Scientist: The target is a PIN domain-containing protein from Natrialbaceae, possibly just one domain of it, and the binder is a 93-residue minibinder.

Target sequence: MVLLDSTFLIDLFDEDDDAIAALETFDWRDASVSLITVTEVRRGLPEEKIEEFDSILREVGVVQYTIDEGHCALQEHKRLTEDKKSVDNLDLMVAATAIVADEPILTREPETYEPTQAQTQSY

Starting binder: RRRRLEDSDLGDAETPREFADRAKEFLDDFEEELGEEFGDNSKVIRIEFRLLKAQLIFEINRFSEENDVSEDEREDFADEIRDAADDILDRIN

Predicted complex (target, then binder):
């Protein structure tokens, strides 16, 4: 199973060839996405495109951001601070979601999560 | 997506050849359903169809591996599905 991030979803919605090819490497019905990511992508879309986006995601599992993810994000933040590193807050929350779910993040930009303990797969 | 591979007769296939033949029929049926559901929304239709294409390729590869099919023969079955799906995709504006 994989957790899809915003870069993958945007590329898929734009019918990017690499994102399309990646669809053959996993079962779409086993993919998941953070509610944080869904909100981030929807916020960037004109209203008429939101229904198209939501239709594409109807079989994907939406993972809620609970206290468990919050605890994980806090621990990651403390660890990064001790190492004098930083990750954008939303990216840290996505990484925490992936860590709690024990799923790699499918992303165009694996370097975004490199400071975290989240595993990534690029496409 | 209301289209479910579980609701199709794909699960009744006993050989990879039979699965590939049924997958091609499923692609045709799904194209008709998407047209009825989404009308003129070509982008959604294309993306939904690409998701189906990818799922069918995933399933034929798994089915072929479970049936000890050679890698060349497995690739041939997957290519048959891709070609059928791509022919349909070329017709979607």
């Amino acid at each position: 199973m994989v957790l899809l991030d915003s870069t993958f979803l945007i590329d898929l919605f734009d019918e990017d060839d690499d994102a399309i090819a990646a669809l053959e490497t996993f079962d779409w019905r086993d993919a998941s996405v953070s509610l944080i990511t869904v909100t981030e992508v929807r916020r960037g879309l004109p209203e008429e495109k939101i229904e198209e986006f939501d239709s594409i995601l109807r079989e994907v599992g939406v993972v809620q951001y609970t206290i468990d993810e919050g605890h994980c994000a806090l621990q990651e933040h403390k660890r990064l601070t001790e190492d004098k590193k930083s990750v954008d807050n939303l990216d840290l929350m996505v990484a925490a979601t992936a860590i709690v779910a024990d799923e790699p993040i499918l992303t165009r930009e694996p370097e975004t999560y490199e400071p975290t303990q989240a595993q990534t797969q690029s496409y | 997506r209301r289209r479910r591979l579980e609701d199709s007769d794909l699960g009744d296939a006993e050989t990879p050849r039979e699965f590939a033949d049924r997958a091609k029929e499923f692609l045709d049926d799904f194209e008709e359903e998407l047209g009825e559901e989404f009308g003129d929304n070509s982008k959604v239709i294309r993306i939904e169809f690409r998701l189906l294409k990818a799922q069918l390729i995933f399933e034929i590869n798994r089915f072929s591996e479970e049936n000890d099919v050679s890698e060349d023969e497995r690739e041939d079955f997957a290519d048959e599905i891709r070609d059928a799906a791509d022919d349909i995709l070329d017709r979607i504006n």

What is the site like?

Colleague: Every structure and binding outcome here is computed, not measured. The site is mostly helical, with the target's hydrophobic F13, I20, L23, W28 and I56 among acidic E15, E24, D27, E52 and E59. The binder meets it mainly through helix 2.

Scientist: Briefly, what do E6K in a binder loop and R82Q in helix 3 do to binding?

Colleague: They are predicted to impair it. They remove salt bridges to the target's R29 and E24, respectively, and lysine may repel R29. The variant cannot be placed reliably, so the starting design remains the running best.

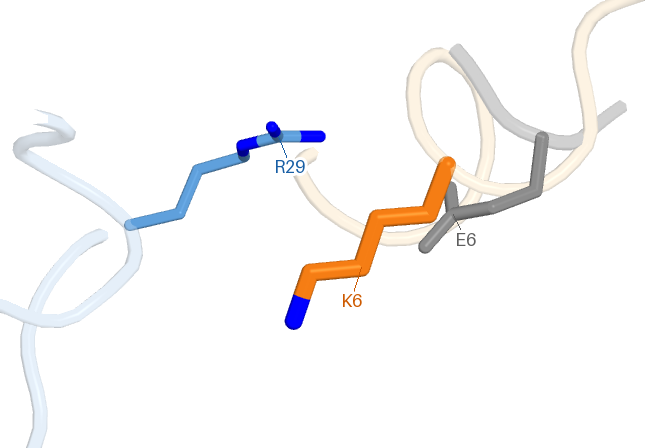
E6K near target R29, with the old side chain gray, the new one orange and the target blue. The close-ups each come from a single predicted structure, whose polar contacts are dashed; the text follows the consensus of the predictions, so the two can differ.

Scientist: Do the loop substitutions R1M and L5F help or hurt?

Colleague: Neither, by prediction. Methionine gives up a salt bridge to target E59 but hydrogen-bonds to it through the backbone and touches target W28. Phenylalanine rests against target R29, which leucine only grazes. Gains and losses may cancel, and neither substitution is kept.

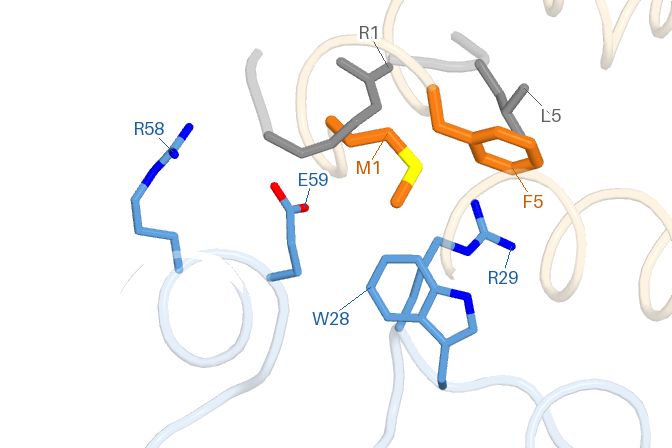
R1M and L5F with target W28, R29, R58 and E59.

Scientist: True or false: with R46E and F58L in helix 2, the variant binds less tightly than the running best.

Colleague: True, it is predicted to bind less tightly and is dropped. Its placement is uncertain, but R46E turns a salt-bridge partner of target E15 into a like charge, and leucine may cover target F26 and D27 less well than the ring.

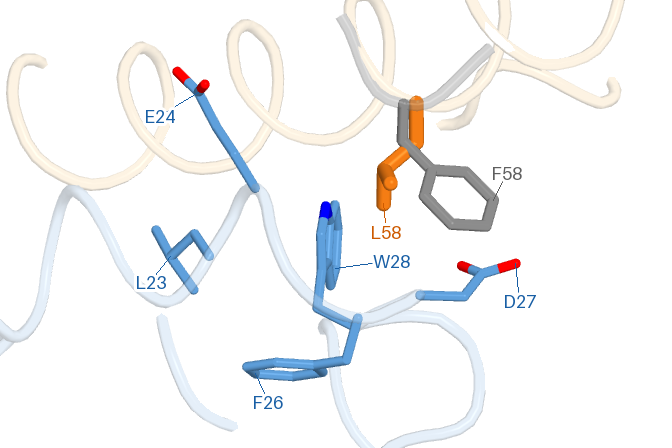
F58L with target L23, E24, F26, D27 and W28.

Scientist: Would F38Q in helix 1 and A54Y in helix 2 be worth keeping?

Colleague: No, predicted binding declines. Binder F38 only brushes target S55 and R58, while binder A54 sits against target L23 and E24. Tyrosine may be too bulky there, though no dependable structure shows it.

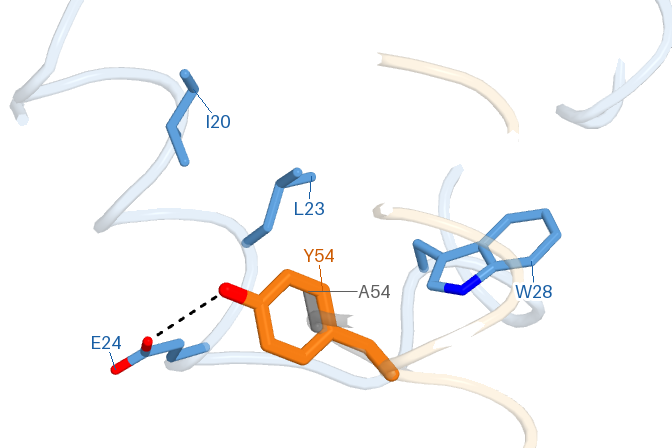
A54Y with target I20, L23, E24 and W28.

Scientist: Are K43W and E48R, both in helix 2, likely to harm binding?

Colleague: No, the prediction is a large gain, making this the running best. Tryptophan keeps lysine's contact and backbone hydrogen bond with target F13, and its broad ring also reaches target K49 and E52. Position 48 trades a salt bridge to target R58 for one to E52. Extra covered surface and a positive charge near acids could both contribute.

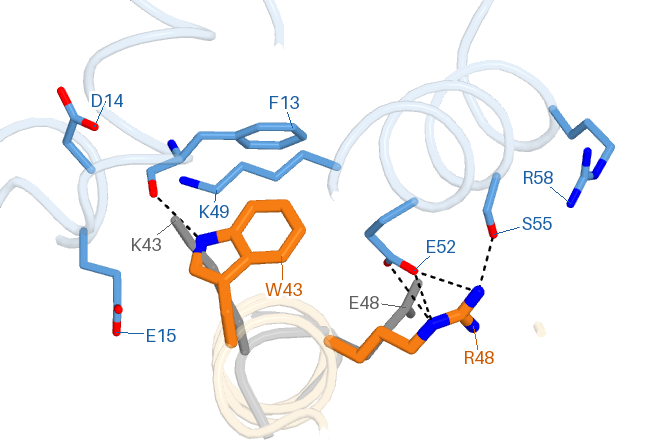
K43W and E48R with target F13, K49, E52 and R58.

Scientist: What happens to binding with I47Y and L51Y in that helix?

Colleague: Modelled binding falls sharply, so both are discarded. Binder I47 touches target F13, and binder L51 nestles among target L23, W28 and I56. The variant has no clear bound arrangement; larger rings with polar tips may fit this hydrophobic patch poorly.

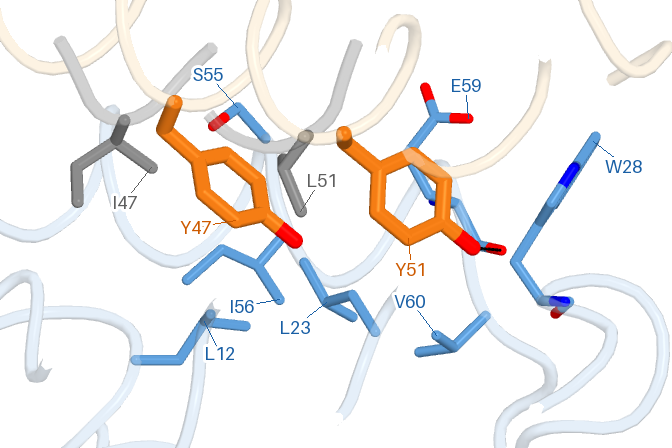
I47Y and L51Y with target L12, L23, W28 and I56.

Scientist: Do R46N and Q55N, also in helix 2, help or hurt?

Colleague: They hurt badly in the prediction and are dropped. Asparagine cannot replace arginine's salt bridge to target E15, and at position 55 it may fall short of target R29, which glutamine touches. The new contacts are uncertain.

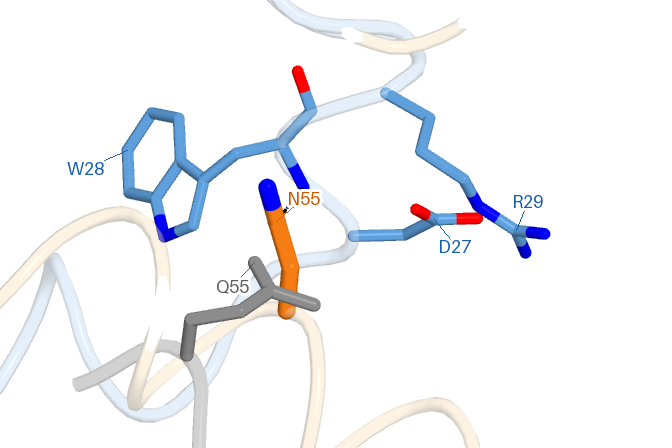
Q55N with target D27, W28 and R29.

Scientist: True or false: R1H in the loop with F58E in helix 2 loosens binding.

Colleague: True, computed binding is far weaker, and the running best stands. Binder R1 hardly meets target S55, whereas binder F58 lies against target F26 and D27. Replacing that ring with an acid near D27 is the likelier problem, although the variant lacks a trustworthy pose.

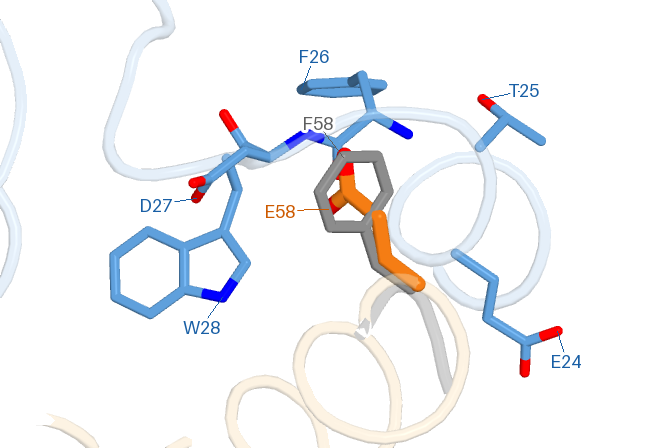
F58E, with the variant laid onto the earlier design's pose, beside target E24, T25, F26, D27 and W28.

Scientist: Would R3Q in the loop and R48S in helix 2 be worth adopting?

Colleague: No, expected binding drops steeply. Binder R3 has no lasting target contact, while binder R48 forms a salt bridge with target E52. Short, neutral serine cannot do that, which may explain the loss, but the variant's placement is unresolved.

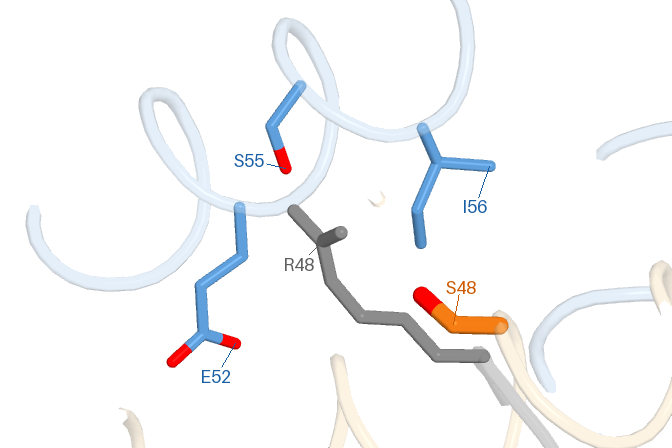
R48S with target E52, S55 and I56.

Scientist: Are R2H in the loop and I57V in helix 2 likely to be harmful?

Colleague: No, they are predicted to help, and both join the running best. Binder R2 sits near the like-charged target R29; histidine touches target E59 instead, plausibly easing repulsion. Valine preserves isoleucine's contact with target E24, and neighbouring binder F58 gains contact with target T25.

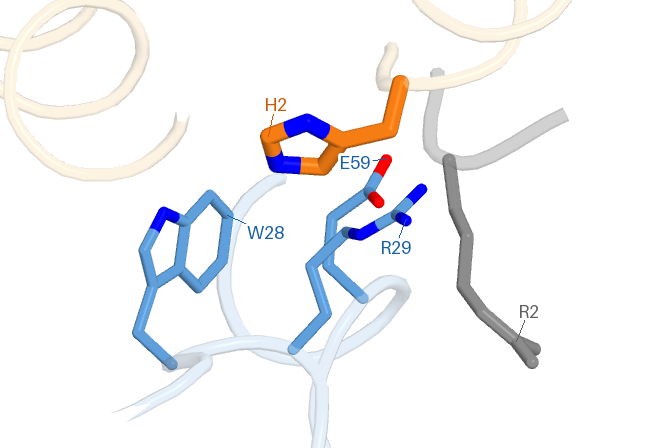
R2H with target W28, R29 and E59.

Scientist: Briefly, how do W43L and R48E in helix 2 affect binding?

Colleague: They greatly impair it in the model and are not kept. Leucine touches target E15 but loses tryptophan's hold on target F13, K49 and E52. Glutamate loses the salt bridge to target E52 and the hydrogen bond to target S55, and puts a negative charge near target E59.

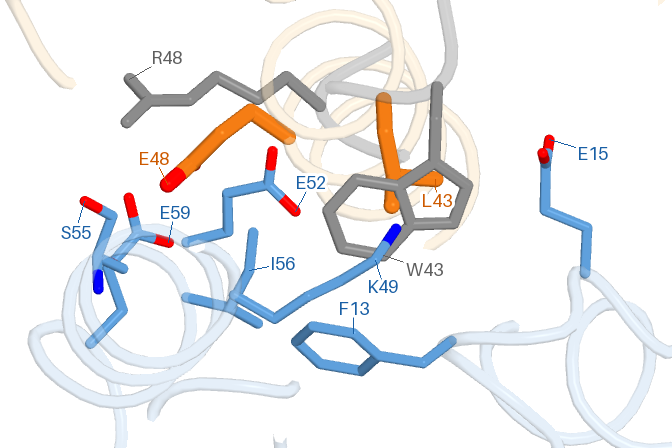
W43L and R48E with target F13, E15, K49, E52, S55 and E59.

Scientist: Do R50Y and A54G, along the same helix, help or hurt?

Colleague: They help predicted binding, giving a new running best. Tyrosine replaces arginine's salt bridge to target E15 with a hydrogen bond and still lies against E15 and I20. Glycine gives up most of alanine's contact with target L23 and E24. Elsewhere, binder L51 meets target L23 and binder R48 gains a salt bridge to target E59, so the helix may settle differently.

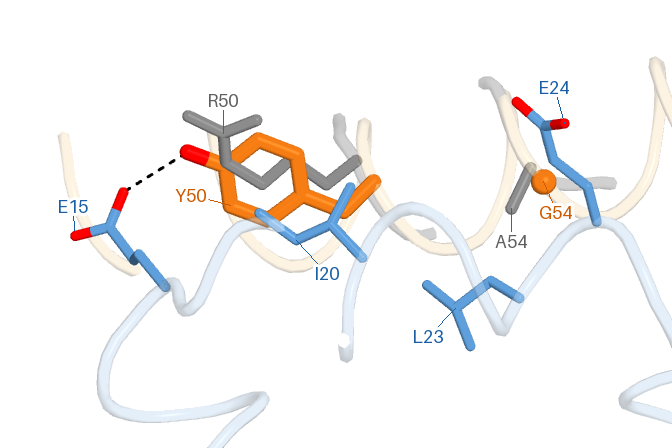
R50Y and A54G with target E15, I20, L23 and E24.

Scientist: True or false: the helix 2 variant with V44I and R46Y binds less tightly than the running best.

Colleague: True, as modelled, so it is set aside. Isoleucine adds target I56 to valine's contact with E52, but tyrosine only skims target E15, where arginine makes a salt bridge. Binder R48 also loses its bridge to target E52. The lost charge pairs probably outweigh the added packing.

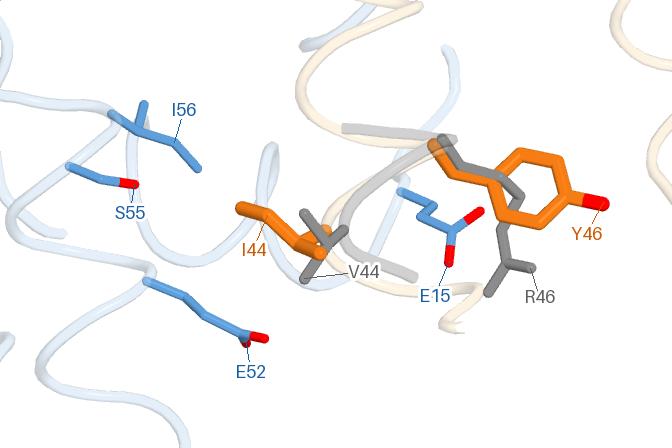
V44I and R46Y with target E15, E52, S55 and I56.

Scientist: Would V44R and F58W in helix 2 be worth keeping?

Colleague: Not especially; predicted binding barely changes, and the running best stays. Where valine touches target E52, arginine forms salt bridges to both E51 and E52. Tryptophan covers the same stretch as phenylalanine, target E24 through D27. The contacts do not explain why the new bridges bring no gain.

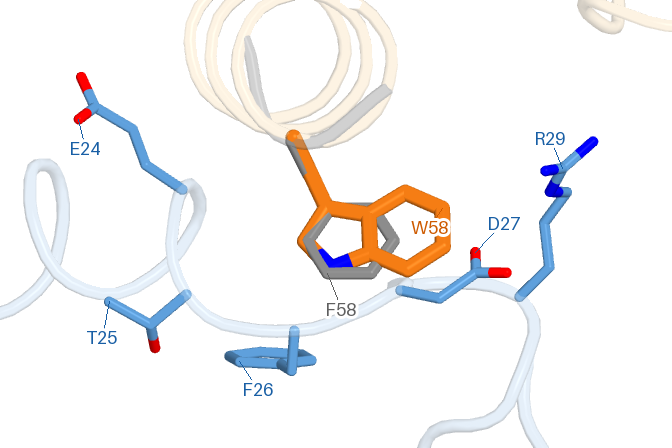
F58W with target E24, T25, F26, D27 and R29.

Scientist: Is R46Y likely to be harmful when paired with F58H in the same helix?

Colleague: Yes, very harmful by prediction, so the pair is dropped. No reliable complex emerges, but tyrosine removes the charge that pairs with target E15, and smaller, more polar histidine may cover target E24 through D27 poorly.

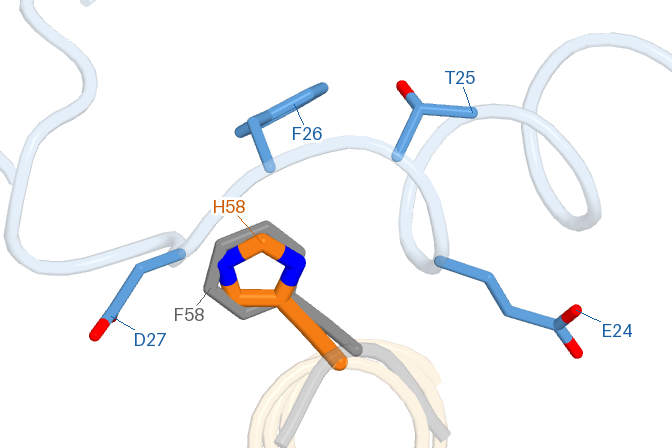
F58H with target E24, T25, F26 and D27.

Scientist: And the effect of V44H and I47M in helix 2?

Colleague: Essentially none on computed binding, and neither is carried forward. Methionine extends isoleucine's contact with target F13 to L12 and I56. Histidine, however, keeps little of valine's contact with target E52, and binder R48 loses its salt bridge there. These changes may offset each other.

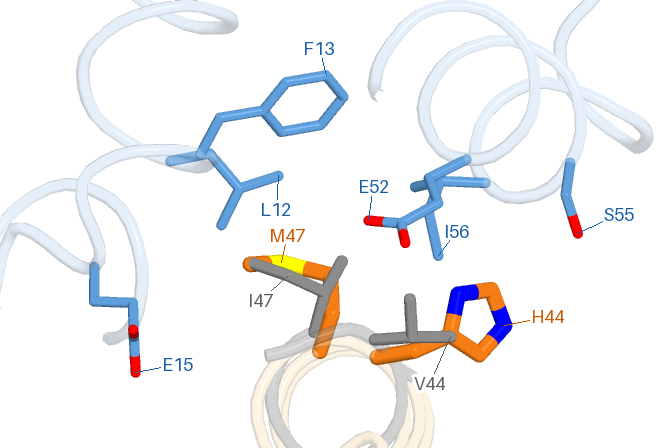
V44H and I47M with target L12, F13, E52, S55 and I56.

Scientist: Do I47L and F58A in that helix help or hurt?

Colleague: They are expected to hurt, so the running best holds. Leucine, like methionine, reaches target L12 and I56 as well as F13, and binder R48 again loses its bridge to target E52. Alanine only grazes target E24, leaving the stretch that phenylalanine covers largely bare, which is plausibly the greater cost.

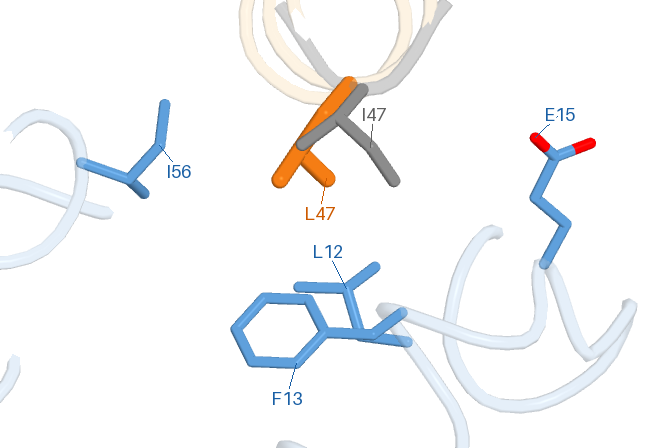
I47L with target L12, F13, E15 and I56.

Scientist: True or false: W43R and G54R in helix 2 weaken binding.

Colleague: True, by a wide predicted margin, and both are rejected. Binder R43 touches target F13 and E15 but loses tryptophan's backbone hydrogen bond and sits near the positive target K49. Binder R54, unlike glycine, hydrogen-bonds to the target backbone at L23, E24 and F26. That apparently cannot compensate, especially as binder R48 loses its bonds to target E52 and S55.

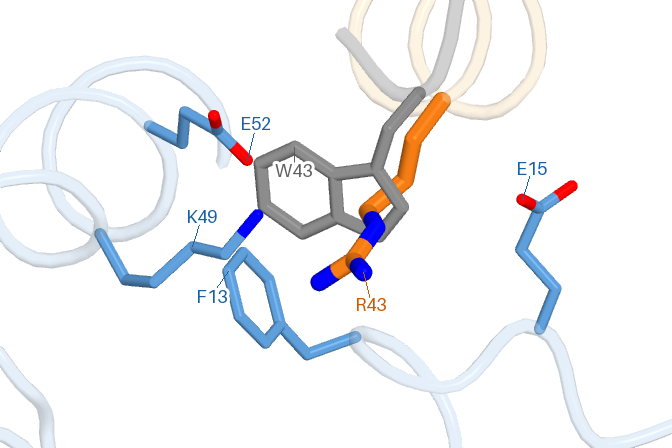
W43R with target F13, E15, K49 and E52.

Scientist: Would W43Y and L51G, also in helix 2, be worth adopting?

Colleague: No, modelled binding declines. Tyrosine retains the hydrogen bond to target F13's backbone and touches target E15 and E52, but no longer K49. Glycine loses nearly all of leucine's contact with target L23, W28 and I56, probably leaving that hydrophobic patch underfilled.

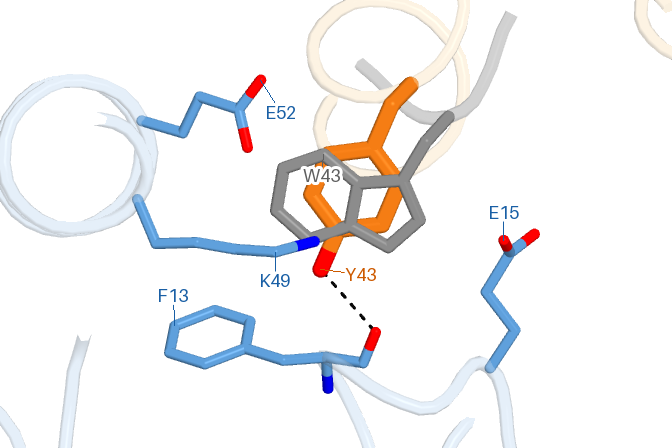
W43Y with target F13, E15, K49 and E52.

Scientist: Which design comes out best overall?

Colleague: The one carrying R2H, K43W, E48R, R50Y, A54G and I57V. It is predicted to bind far better than the start, and its interface is modelled with confidence.

Final binder: RHRRLEDSDLGDAETPREFADRAKEFLDDFEEELGEEFGDNSWVIRIRFYLLKGQLVFEINRFSEENDVSEDEREDFADEIRDAADDILDRIN

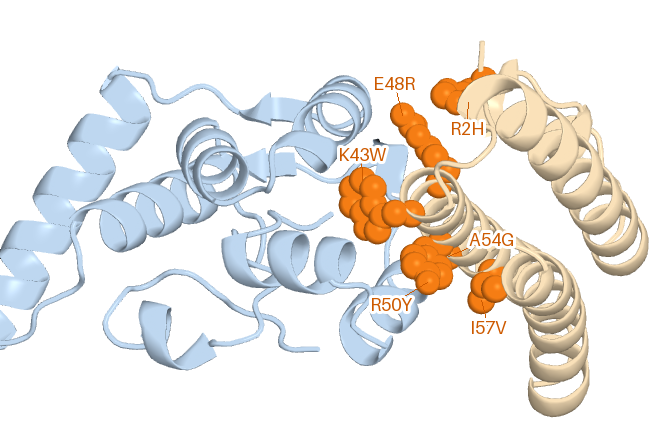
The whole final complex, with the target pale blue, the binder pale orange and the side chains that differ from the start as orange spheres.

Scientist: So what does this target want from a binder?

Colleague: The predictions favor a helix with a hydrophobic face and arginines placed to meet the target's acids. Because substitutions come in pairs, each position's preference is an inference. Binder position 43 suits tryptophan, spanning target F13, K49 and E52. Positions 47 and 51 suit aliphatic side chains: isoleucine or methionine at 47 against target F13, and leucine at 51 among target L23, W28 and I56. Position 58 suits phenylalanine or tryptophan over target E24 through D27.

Around that face, they favor binder R46 paired with target E15, and binder R48 with target E52 and E59. Binder R82 keeps its bridge to target E24. Tyrosine at 50 does well together with glycine at 54, and position 44 seems tolerant. The predictions argue against removing those arginines, putting bulky residues at 54, placing tyrosines at 47 and 51 together, or shrinking the side chains at 43, 51 or 58.